Side-chain substitutions in a minibinder against Bcl-2-like protein 15

A glutamate stood out on the surface of Bcl-2-like protein 15 from Salamandroidea, the target of this work, because both helices of a 65-residue starting minibinder met it. All structures and binding effects described here were predicted by computation, and none was measured in a laboratory.

Target sequence: MTHPTTFEKQTNEVVLALFNHSEKEQELNFRDLEPASAGEEEQEDDFDPYIVSSRLRAIGDQLDEDVRAEAQQFVQDPVNLVEGFSNVVDSLSHTWVVRNPDMTIEKAVLKVAVSLALCVFQLAPSMKEVVQSTLTDCLTSPSLSAFIEEQGGWMNVEI

Starting binder sequence: SNEESYAELEEEAEIFISAIKVEEKKKRKLEAEGSPEAKEKVKRIERILDKLRTFLSRVLAKMAQ

Backbone model:
């Protein structure tokens, strides 16, 4: 429980990249690649969190009016976001799947979670830390992690 | 530049400080009630407080840089 998996580390990096809108403050990332051991993560050589976050940001550009309406409820109180984010994601995702039968629930959850988080951040930038944490928790859920890993990981997930 | 300013970090810290104060007050009220339902709500508030304090600590660390 105290050691993150490779997927959990990658997901955190993707979420940080998603909400880090300036590379100018960031010193050059010398590929602070600190594989814990050379043997444990060789299968992730082509991972680039900025490529993945760019794909996810395109989801936010297709912002849904229902997502925007739900995001308004979170912008004043970080407790509402901590407690309510997952329930809103589940509710909207169910609605999306009912209206779009070709869409899997996992794909709907992924798109809704990213869209909602980006919308909350856009509306309330001072919620950055709670939005990043809440989205990371959602994306590392067992069902989403299995869905993404079955497609070959973050670099290969189709959205 | 688009980096977070000290003023923006102050706003973020104020959001978490205010939320922590509100949740601590709710917790004290529920502890005084003592019902089984109130005890479950206290456990939920403790988890929320742990997260809020973590967020505040991260913001304060950025402000110190």
């Amino acid at each position: 429980m105290t050691h993150p998996t490779t997927f959990e580390k990658q997901t955190n990096e993707v979420v940080l990249a998603l909400f880090n809108h300036s590379e100018k403050e960031q010193e050059l990332n010398f590929r602070d690649l600190e594989p814990a051991s050379a043997g444990e993560e060789e299968q992730e050589d082509d991972f680039d969190p900025y490529i993945v976050s760019s794909r996810l940001r395109a989801i936010g550009d297709q912002l849904d009016e229902d997502v925007r309406a739900e995001a308004q409820q979170f912008v004043q109180d970080p407790v509402n976001l901590v407690e309510g984010f997952s329930n809103v994601v589940d509710s909207l995702s169910h609605t999306w799947v009912v209206r779009n039968p070709d869409m899997t629930i996992e794909k709907a959850v992924l798109k809704v979670a990213v869209s909602l988080a980006l919308c909350v951040f856009q509306l309330a930038p001072s919620m950055k830390e709670v939005v990043q944490s809440t989205l990371t928790d959602c994306l590392t859920s067992p069902s989403l992690s299995a869905f993404i890993e079955e497609q070959g990981g973050w670099m290969n997930v189709e959205i | 530049s688009n980096e977070e300013s000290y003023a923006e970090l102050e706003e973020e810290a104020e959001i978490f400080i205010s939320a922590i104060k509100v949740e601590e007050k709710k917790k004290r009220k529920l502890e005084a009630e003592g019902s089984p339902e109130a005890k479950e709500k206290v456990k939920r508030i403790e988890r929320i407080l742990d997260k809020l304090r973590t967020f505040l600590s991260r913001v304060l660390a950025k402000m110190a840089q």

That glutamate, target Glu129, formed salt bridges with binder Arg58 and Lys62 and lay against binder Phe55, while its backbone was hydrogen-bonded to binder Glu12. Nearby, target Pro78 was surrounded by binder Ile15, Phe16, Ala19 and Leu52. Each mutant was made from, and compared with, the best design up to that point, called the reference.

The first mutant, with valine in place of binder Ala32 and glutamine in place of Leu60, was favored by the calculation. Neither position 32 on the first helix nor position 60 on the second touched the target consistently, before or after, so the contacts did not explain the gain. Both substitutions were carried forward in the new reference.

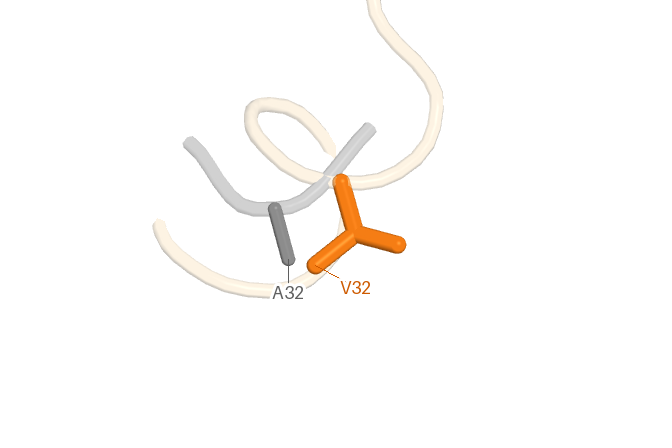
Valine in place of binder Ala32, with the old side chain gray and the new one orange; target residues, blue in close-ups, were too distant to be drawn. Here and below, any dashes link polar atoms that lie close in one sampled model; only those that persist from model to model count as bonds in the text.

Methionine in place of Asn2 and valine in place of Ala19, both on the binder's first helix, gave a mutant expected to be a much weaker binder. Position 2 lost its contact with target Ser22, while Val19 still met target Pro78. Binder Glu12 gained hydrogen bonds to the target backbone, but binder Phe16 and Arg58 no longer rested against target Glu129, and binder Leu52 left Pro78. The branched valine may have shifted the fit, although the two substitutions were not separated.

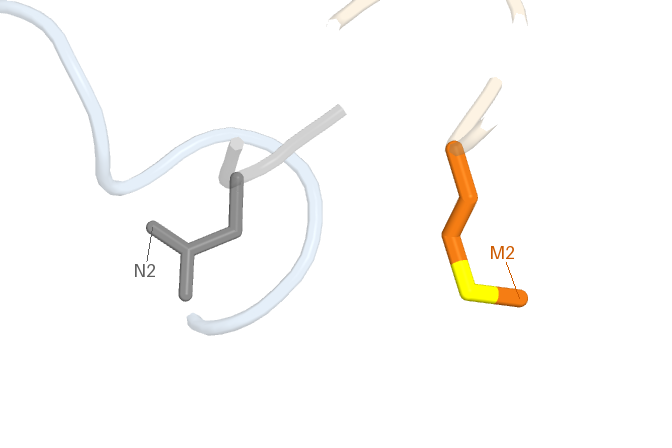
Methionine in place of binder Asn2, with the old binder laid onto the new pose and no target residue near enough to draw.

With glutamate in place of Arg44 on the binder's second helix, the design was strongly disfavored by the calculation. The arginine had formed a salt bridge with target Glu83, whereas the glutamate set a negative charge beside it. Turning an attraction into a repulsion was the likely cause.

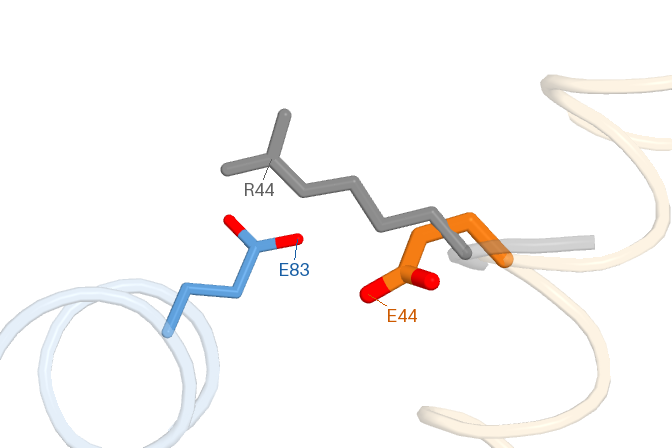
Glutamate in place of binder Arg44, shown with target Glu83.

A mutant combining methionine in place of binder Asn2 with tryptophan in place of Phe16 was expected to bind far more weakly. It could not be placed reliably on the target, leaving its contacts unknown. In the reference, Asn2 had touched target Ser22, and Phe16 had sat among target Pro78, Glu129 and Val130. The larger indole ring may not have fitted there, but Met2, present in both this and an earlier disfavored mutant, could also have contributed.

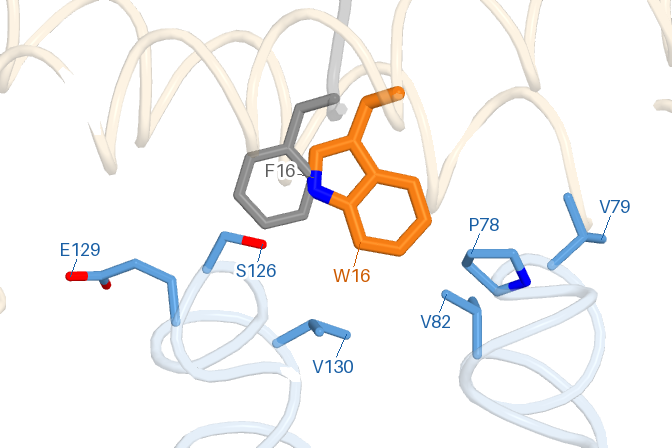
Tryptophan in place of binder Phe16, shown with target Pro78, Val79, Val82, Ser126, Glu129 and Val130.

Asparagine in place of Lys62, near the end of the binder's second helix, was heavily disfavored by the calculation. The lysine's salt bridge with target Glu129 gave way to a glancing contact. The short, neutral amide presumably lacked both the reach and the charge to serve as that glutamate's partner.

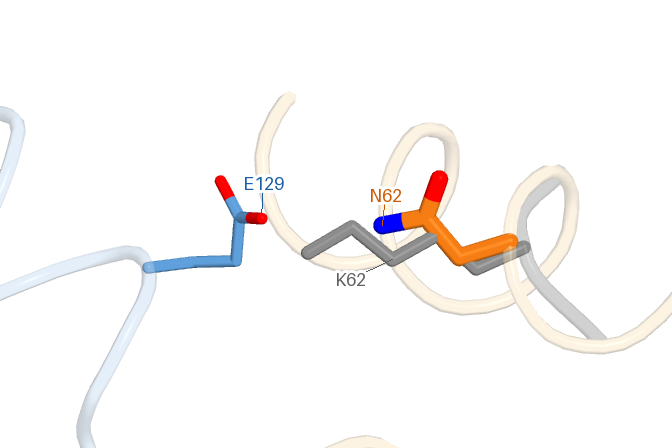
Asparagine in place of binder Lys62, shown with target Glu129.

The mutant with leucine in place of both Ile15 and Phe16, on the binder's first helix, was expected to be a stronger binder. Ile15 had touched only target Pro78, whereas Leu15 also reached target Gln76 and Met127. Leu16 kept the phenylalanine's contacts with target Pro78 and Val130 but not that with Glu129. Elsewhere, binder Glu12 gained contact with target Met127 and a hydrogen bond to the Val130 backbone, binder Lys51 met target Val82, and binder Ala19 drew away from Pro78. The leucines may have let the helix settle better on this largely nonpolar patch, though neither could be credited alone. Both entered the reference.

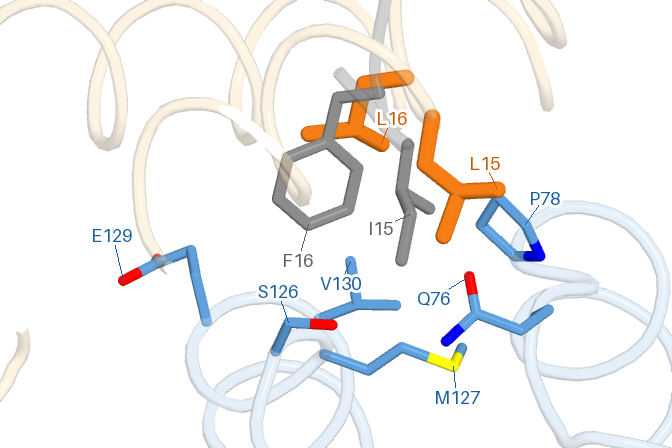
Leucine in place of binder Ile15 and Phe16, shown with target Gln76, Pro78, Ser126, Met127, Glu129 and Val130.

Proline in place of binder Glu12 was strongly disfavored by the calculation. This first-helix glutamate had lain against target Ser126, Met127 and Glu129 and hydrogen-bonded to the backbone of Glu129 and Val130. Proline retained only the Ser126 contact. Binder Phe55 also lost target Val82, and binder Arg58 lost a hydrogen bond to target Ser133. A carboxylate suits the exposed backbone amides at the start of a target helix, so its removal probably mattered, and proline may have distorted the binder's own helix as well.

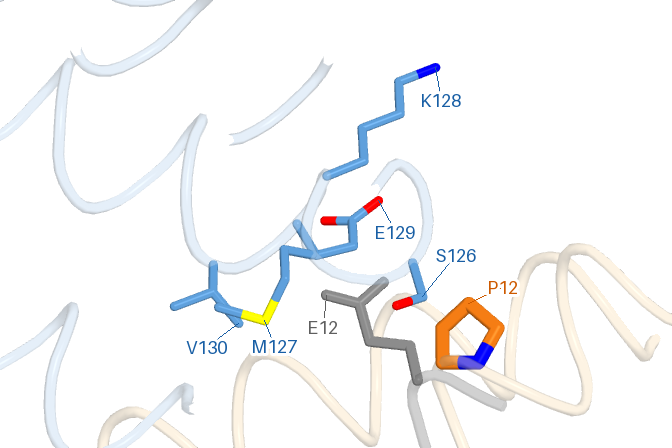
Proline in place of binder Glu12, shown with target Ser126 through Val130.

Lysine in place of binder Glu23, together with alanine in place of Arg58, was expected to make a much weaker binder. No dependable arrangement of the complex emerged. Glu23 on the first helix had rested on target Val79, and Arg58 on the second had bonded to target Glu129 and Ser133. Loss of the arginine's salt bridge and hydrogen bond was a plausible cause, but the charge reversal at position 23 could not be excluded.

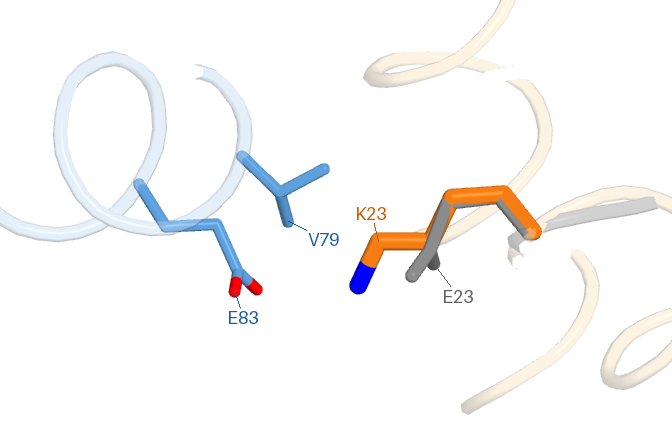
Lysine in place of binder Glu23, with the mutant laid onto the reference pose beside target Val79 and Glu83.

Arginine in place of binder Leu16 and threonine in place of Leu52 were, as a pair, sharply disfavored by the calculation. The mutant's position on the target was uncertain. The leucines had converged on target Pro78 from different helices, with Leu16 also touching target Val130. Bringing a charge and a smaller polar side chain into this hydrophobic cluster probably disrupted it.

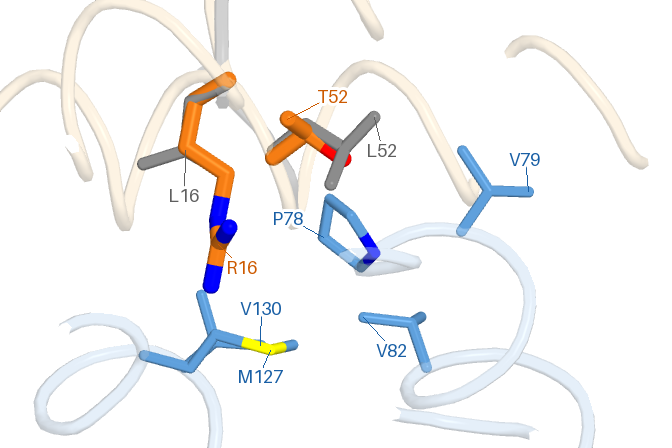
Arginine in place of binder Leu16 and threonine in place of Leu52, laid onto the reference pose with target Pro78, Val79, Val82, Met127 and Val130.

With arginine in place of Ser57 and lysine in place of Arg58 on the binder's second helix, predicted binding was essentially unchanged. Position 57 made no lasting target contact in either form. Lys58 still lay along target Glu129 and kept the salt bridge, but lacked the hydrogen bond to target Ser133. This suggested that the positive charge mattered more than that bond. The reference was retained.

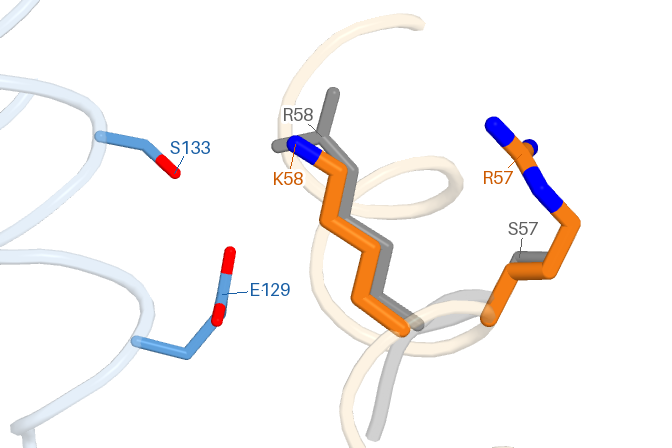
Arginine in place of binder Ser57 and lysine in place of Arg58, shown with target Glu129 and Ser133.

Tyrosine in place of binder Ala19 produced a mutant expected to be a far weaker binder. The alanine had only grazed target Pro78 and Val79, and the tyrosine mutant had no well-defined position on the target. The alanine's light contact apparently did not mean that there was room for a larger side chain, a reading that also fitted the earlier mutant containing Val19.

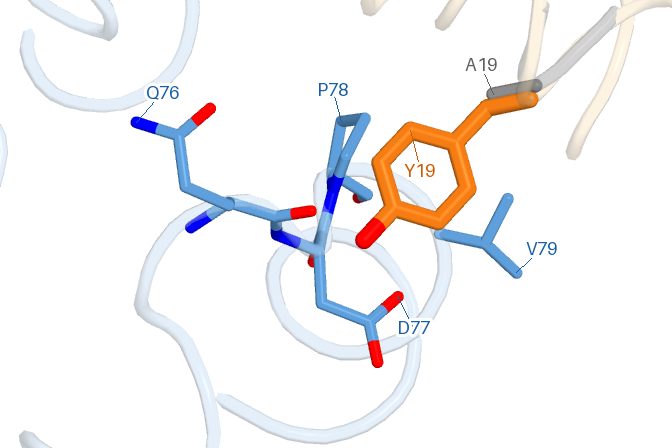
Tyrosine in place of binder Ala19, laid onto the reference pose with target Gln76, Asp77, Pro78 and Val79.

Leucine in place of Glu8, early in the binder's first helix, was favored by the calculation. The glutamate had scarcely reached target Ser126, whereas the leucine lay against both Pro125 and Ser126 in the target loop. Binder Glu12 gained a hydrogen bond to the backbone of target Lys128, although binder Leu52 lost contact with target Pro78. A nonpolar side chain probably suited the proline ring and may have steadied Glu12, one helical turn away. This mutant became the reference.

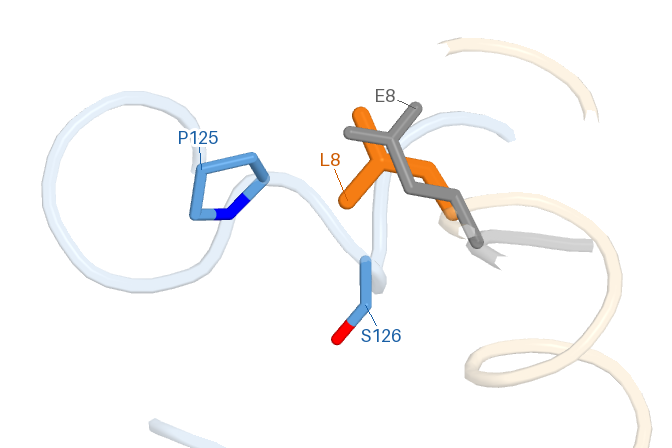
Leucine in place of binder Glu8, shown with target Pro125 and Ser126.

With lysine in place of binder Leu15, the design was expected to be a weaker binder. The leucine's contacts with target Gln76, Pro78 and Met127 were exchanged for a hydrogen bond to target Ser126. Binder Glu11 also bonded to that serine, while binder Phe55 lost contact with target Glu129. The new polar interactions apparently did not repay the lost nonpolar packing.

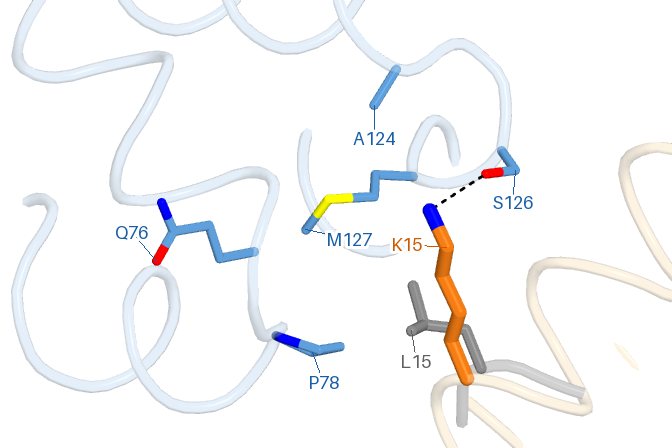
Lysine in place of binder Leu15, shown with target Gln76, Pro78, Ala124, Ser126 and Met127.

Aspartate in place of Glu11 and leucine in place of Glu23, both on the binder's first helix, were together neither clearly favored nor disfavored. The shorter Asp11 largely withdrew from target Ser126, Leu23 rested on target Val79 as the glutamate had, and binder Leu16 lost target Pro78. Position 23 seemed not to require a negative charge, although opposing effects might have cancelled. Neither substitution was kept.

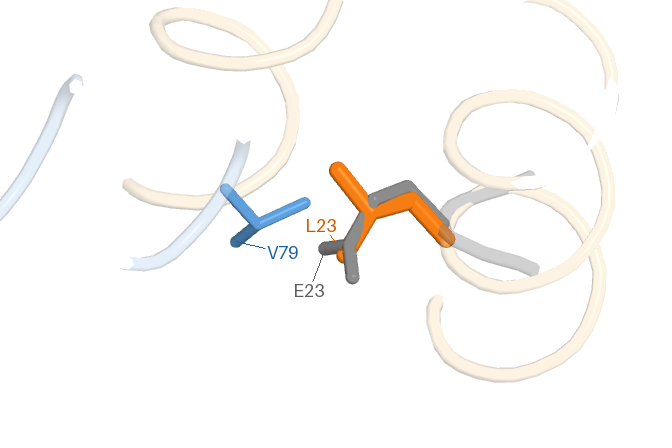
Leucine in place of binder Glu23, shown with target Val79.

Valine in place of Lys51 and tyrosine in place of Arg58, both on the binder's second helix, were strongly disfavored by the calculation. The modelled complex was too uncertain to assign new contacts. Lys51 had lain against target Val82, while Arg58 had formed a salt bridge with target Glu129 and a hydrogen bond with Ser133. As in the Ala58 mutant, loss of the positive charge beside Glu129 was a plausible cause, though Val51 may have shared in the effect.

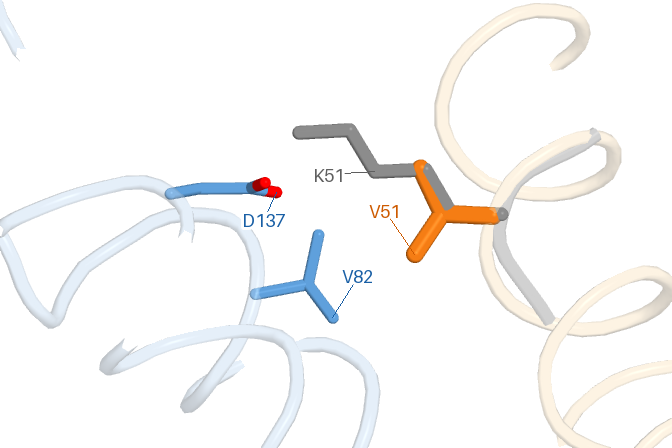
Valine in place of binder Lys51, laid onto the reference pose with target Val82 and Asp137.

The mutant with alanine in place of binder Lys25 was expected to bind about as well as the reference. This first-helix position had no persistent contact with the target as either residue, which was consistent with the neutral result. The lysine stayed.

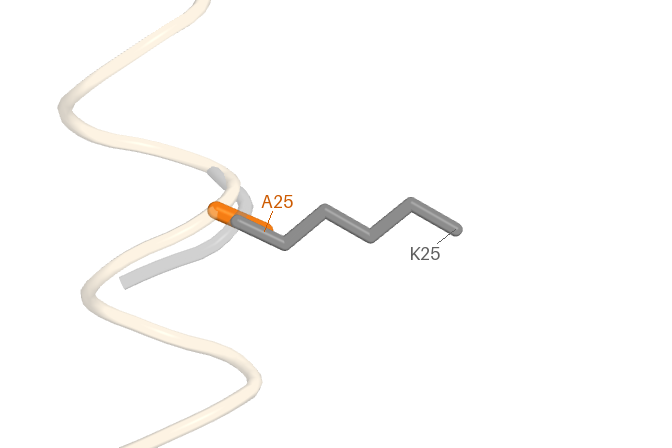
Alanine in place of binder Lys25, with no target residue near enough to draw.

Arginine in place of binder Leu15, combined with glutamine in place of Glu23, was disfavored by the calculation. Arg15 kept contact with target Met127 and hydrogen-bonded to target Ser126 and the Val75 backbone, but gave up Gln76 and Pro78. Gln23 remained on target Val79. Binder Glu11 and Lys62 gained interactions, whereas binder Glu12 lost its bond to target Lys128, and binder Leu16 and Phe55 parted from target Pro78 and Glu129, respectively. The resemblance to the Lys15 mutant pointed to position 15, although the arginine was not tested alone.

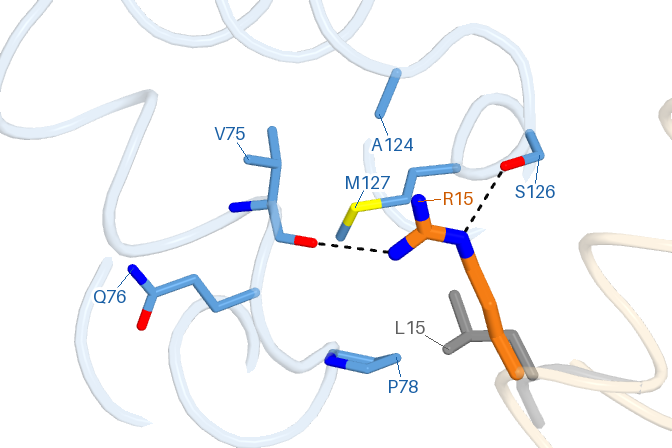
Arginine in place of binder Leu15, shown with target Val75, Gln76, Pro78, Ala124, Ser126 and Met127.

A mutant with aspartate in place of binder Glu12 and leucine in place of Ala19 was expected to be a much weaker binder. Its orientation on the target could not be established. Glu12 had hydrogen-bonded to the backbone of target Lys128, Glu129 and Val130, and Ala19 had brushed target Pro78 and Val79. Aspartate may have been too short to keep those bonds, or leucine too large for position 19; the two effects could not be told apart.

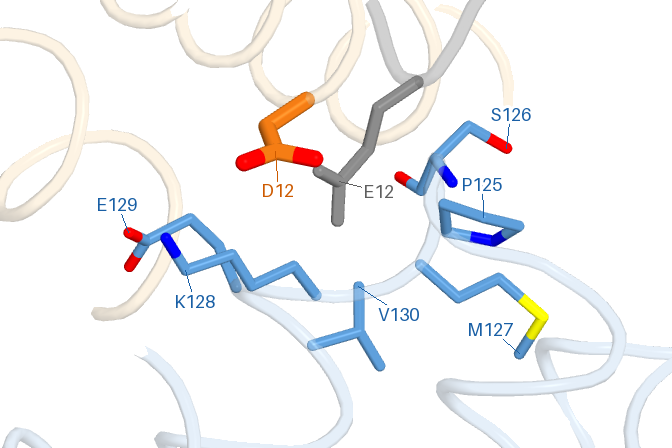
Aspartate in place of binder Glu12, shown with target Pro125 through Val130.

The best design overall carried Leu8, Leu15, Leu16, Val32 and Gln60. It was expected to be a much stronger binder than the starting design, and its interface was predicted with confidence.

Final binder sequence: SNEESYALLEEEAELLISAIKVEEKKKRKLEVEGSPEAKEKVKRIERILDKLRTFLSRVQAKMAQ

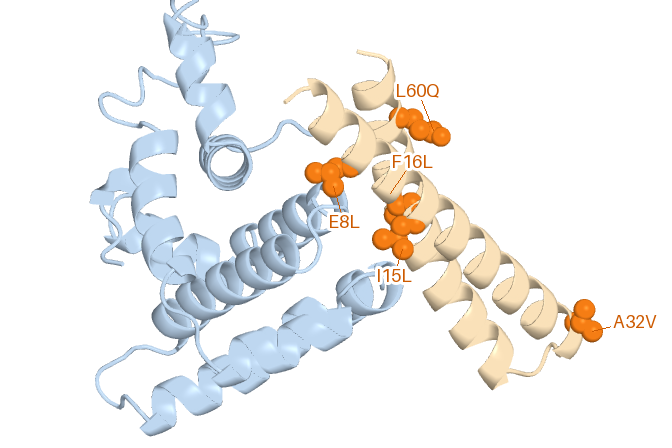
The final complex, with the target pale blue, the binder pale orange and the side chains that differ from the start as orange spheres.

For this target, the predictions favored polar anchors around a nonpolar patch. The anchors were a glutamate at binder position 12 against the backbone of target residues 128 to 130, long positive side chains at positions 58 and 62 beside target Glu129, and arginine at position 44 opposite target Glu83. Leucine was favored at binder position 8, against target Pro125 and Ser126, and jointly at positions 15 and 16, around target Pro78. Binder Ile48, Phe55 and Val59 added packing but were never varied. The predictions argued against a negative charge at binder position 44, loss of the positive charge at 62, proline at 12 and a positive charge at 15. From combined substitutions only, they also cautioned against a neutral residue at 58, aspartate at 12, and tryptophan or arginine at 16. Position 19 appeared best kept small, since every mutant that enlarged it was strongly disfavored.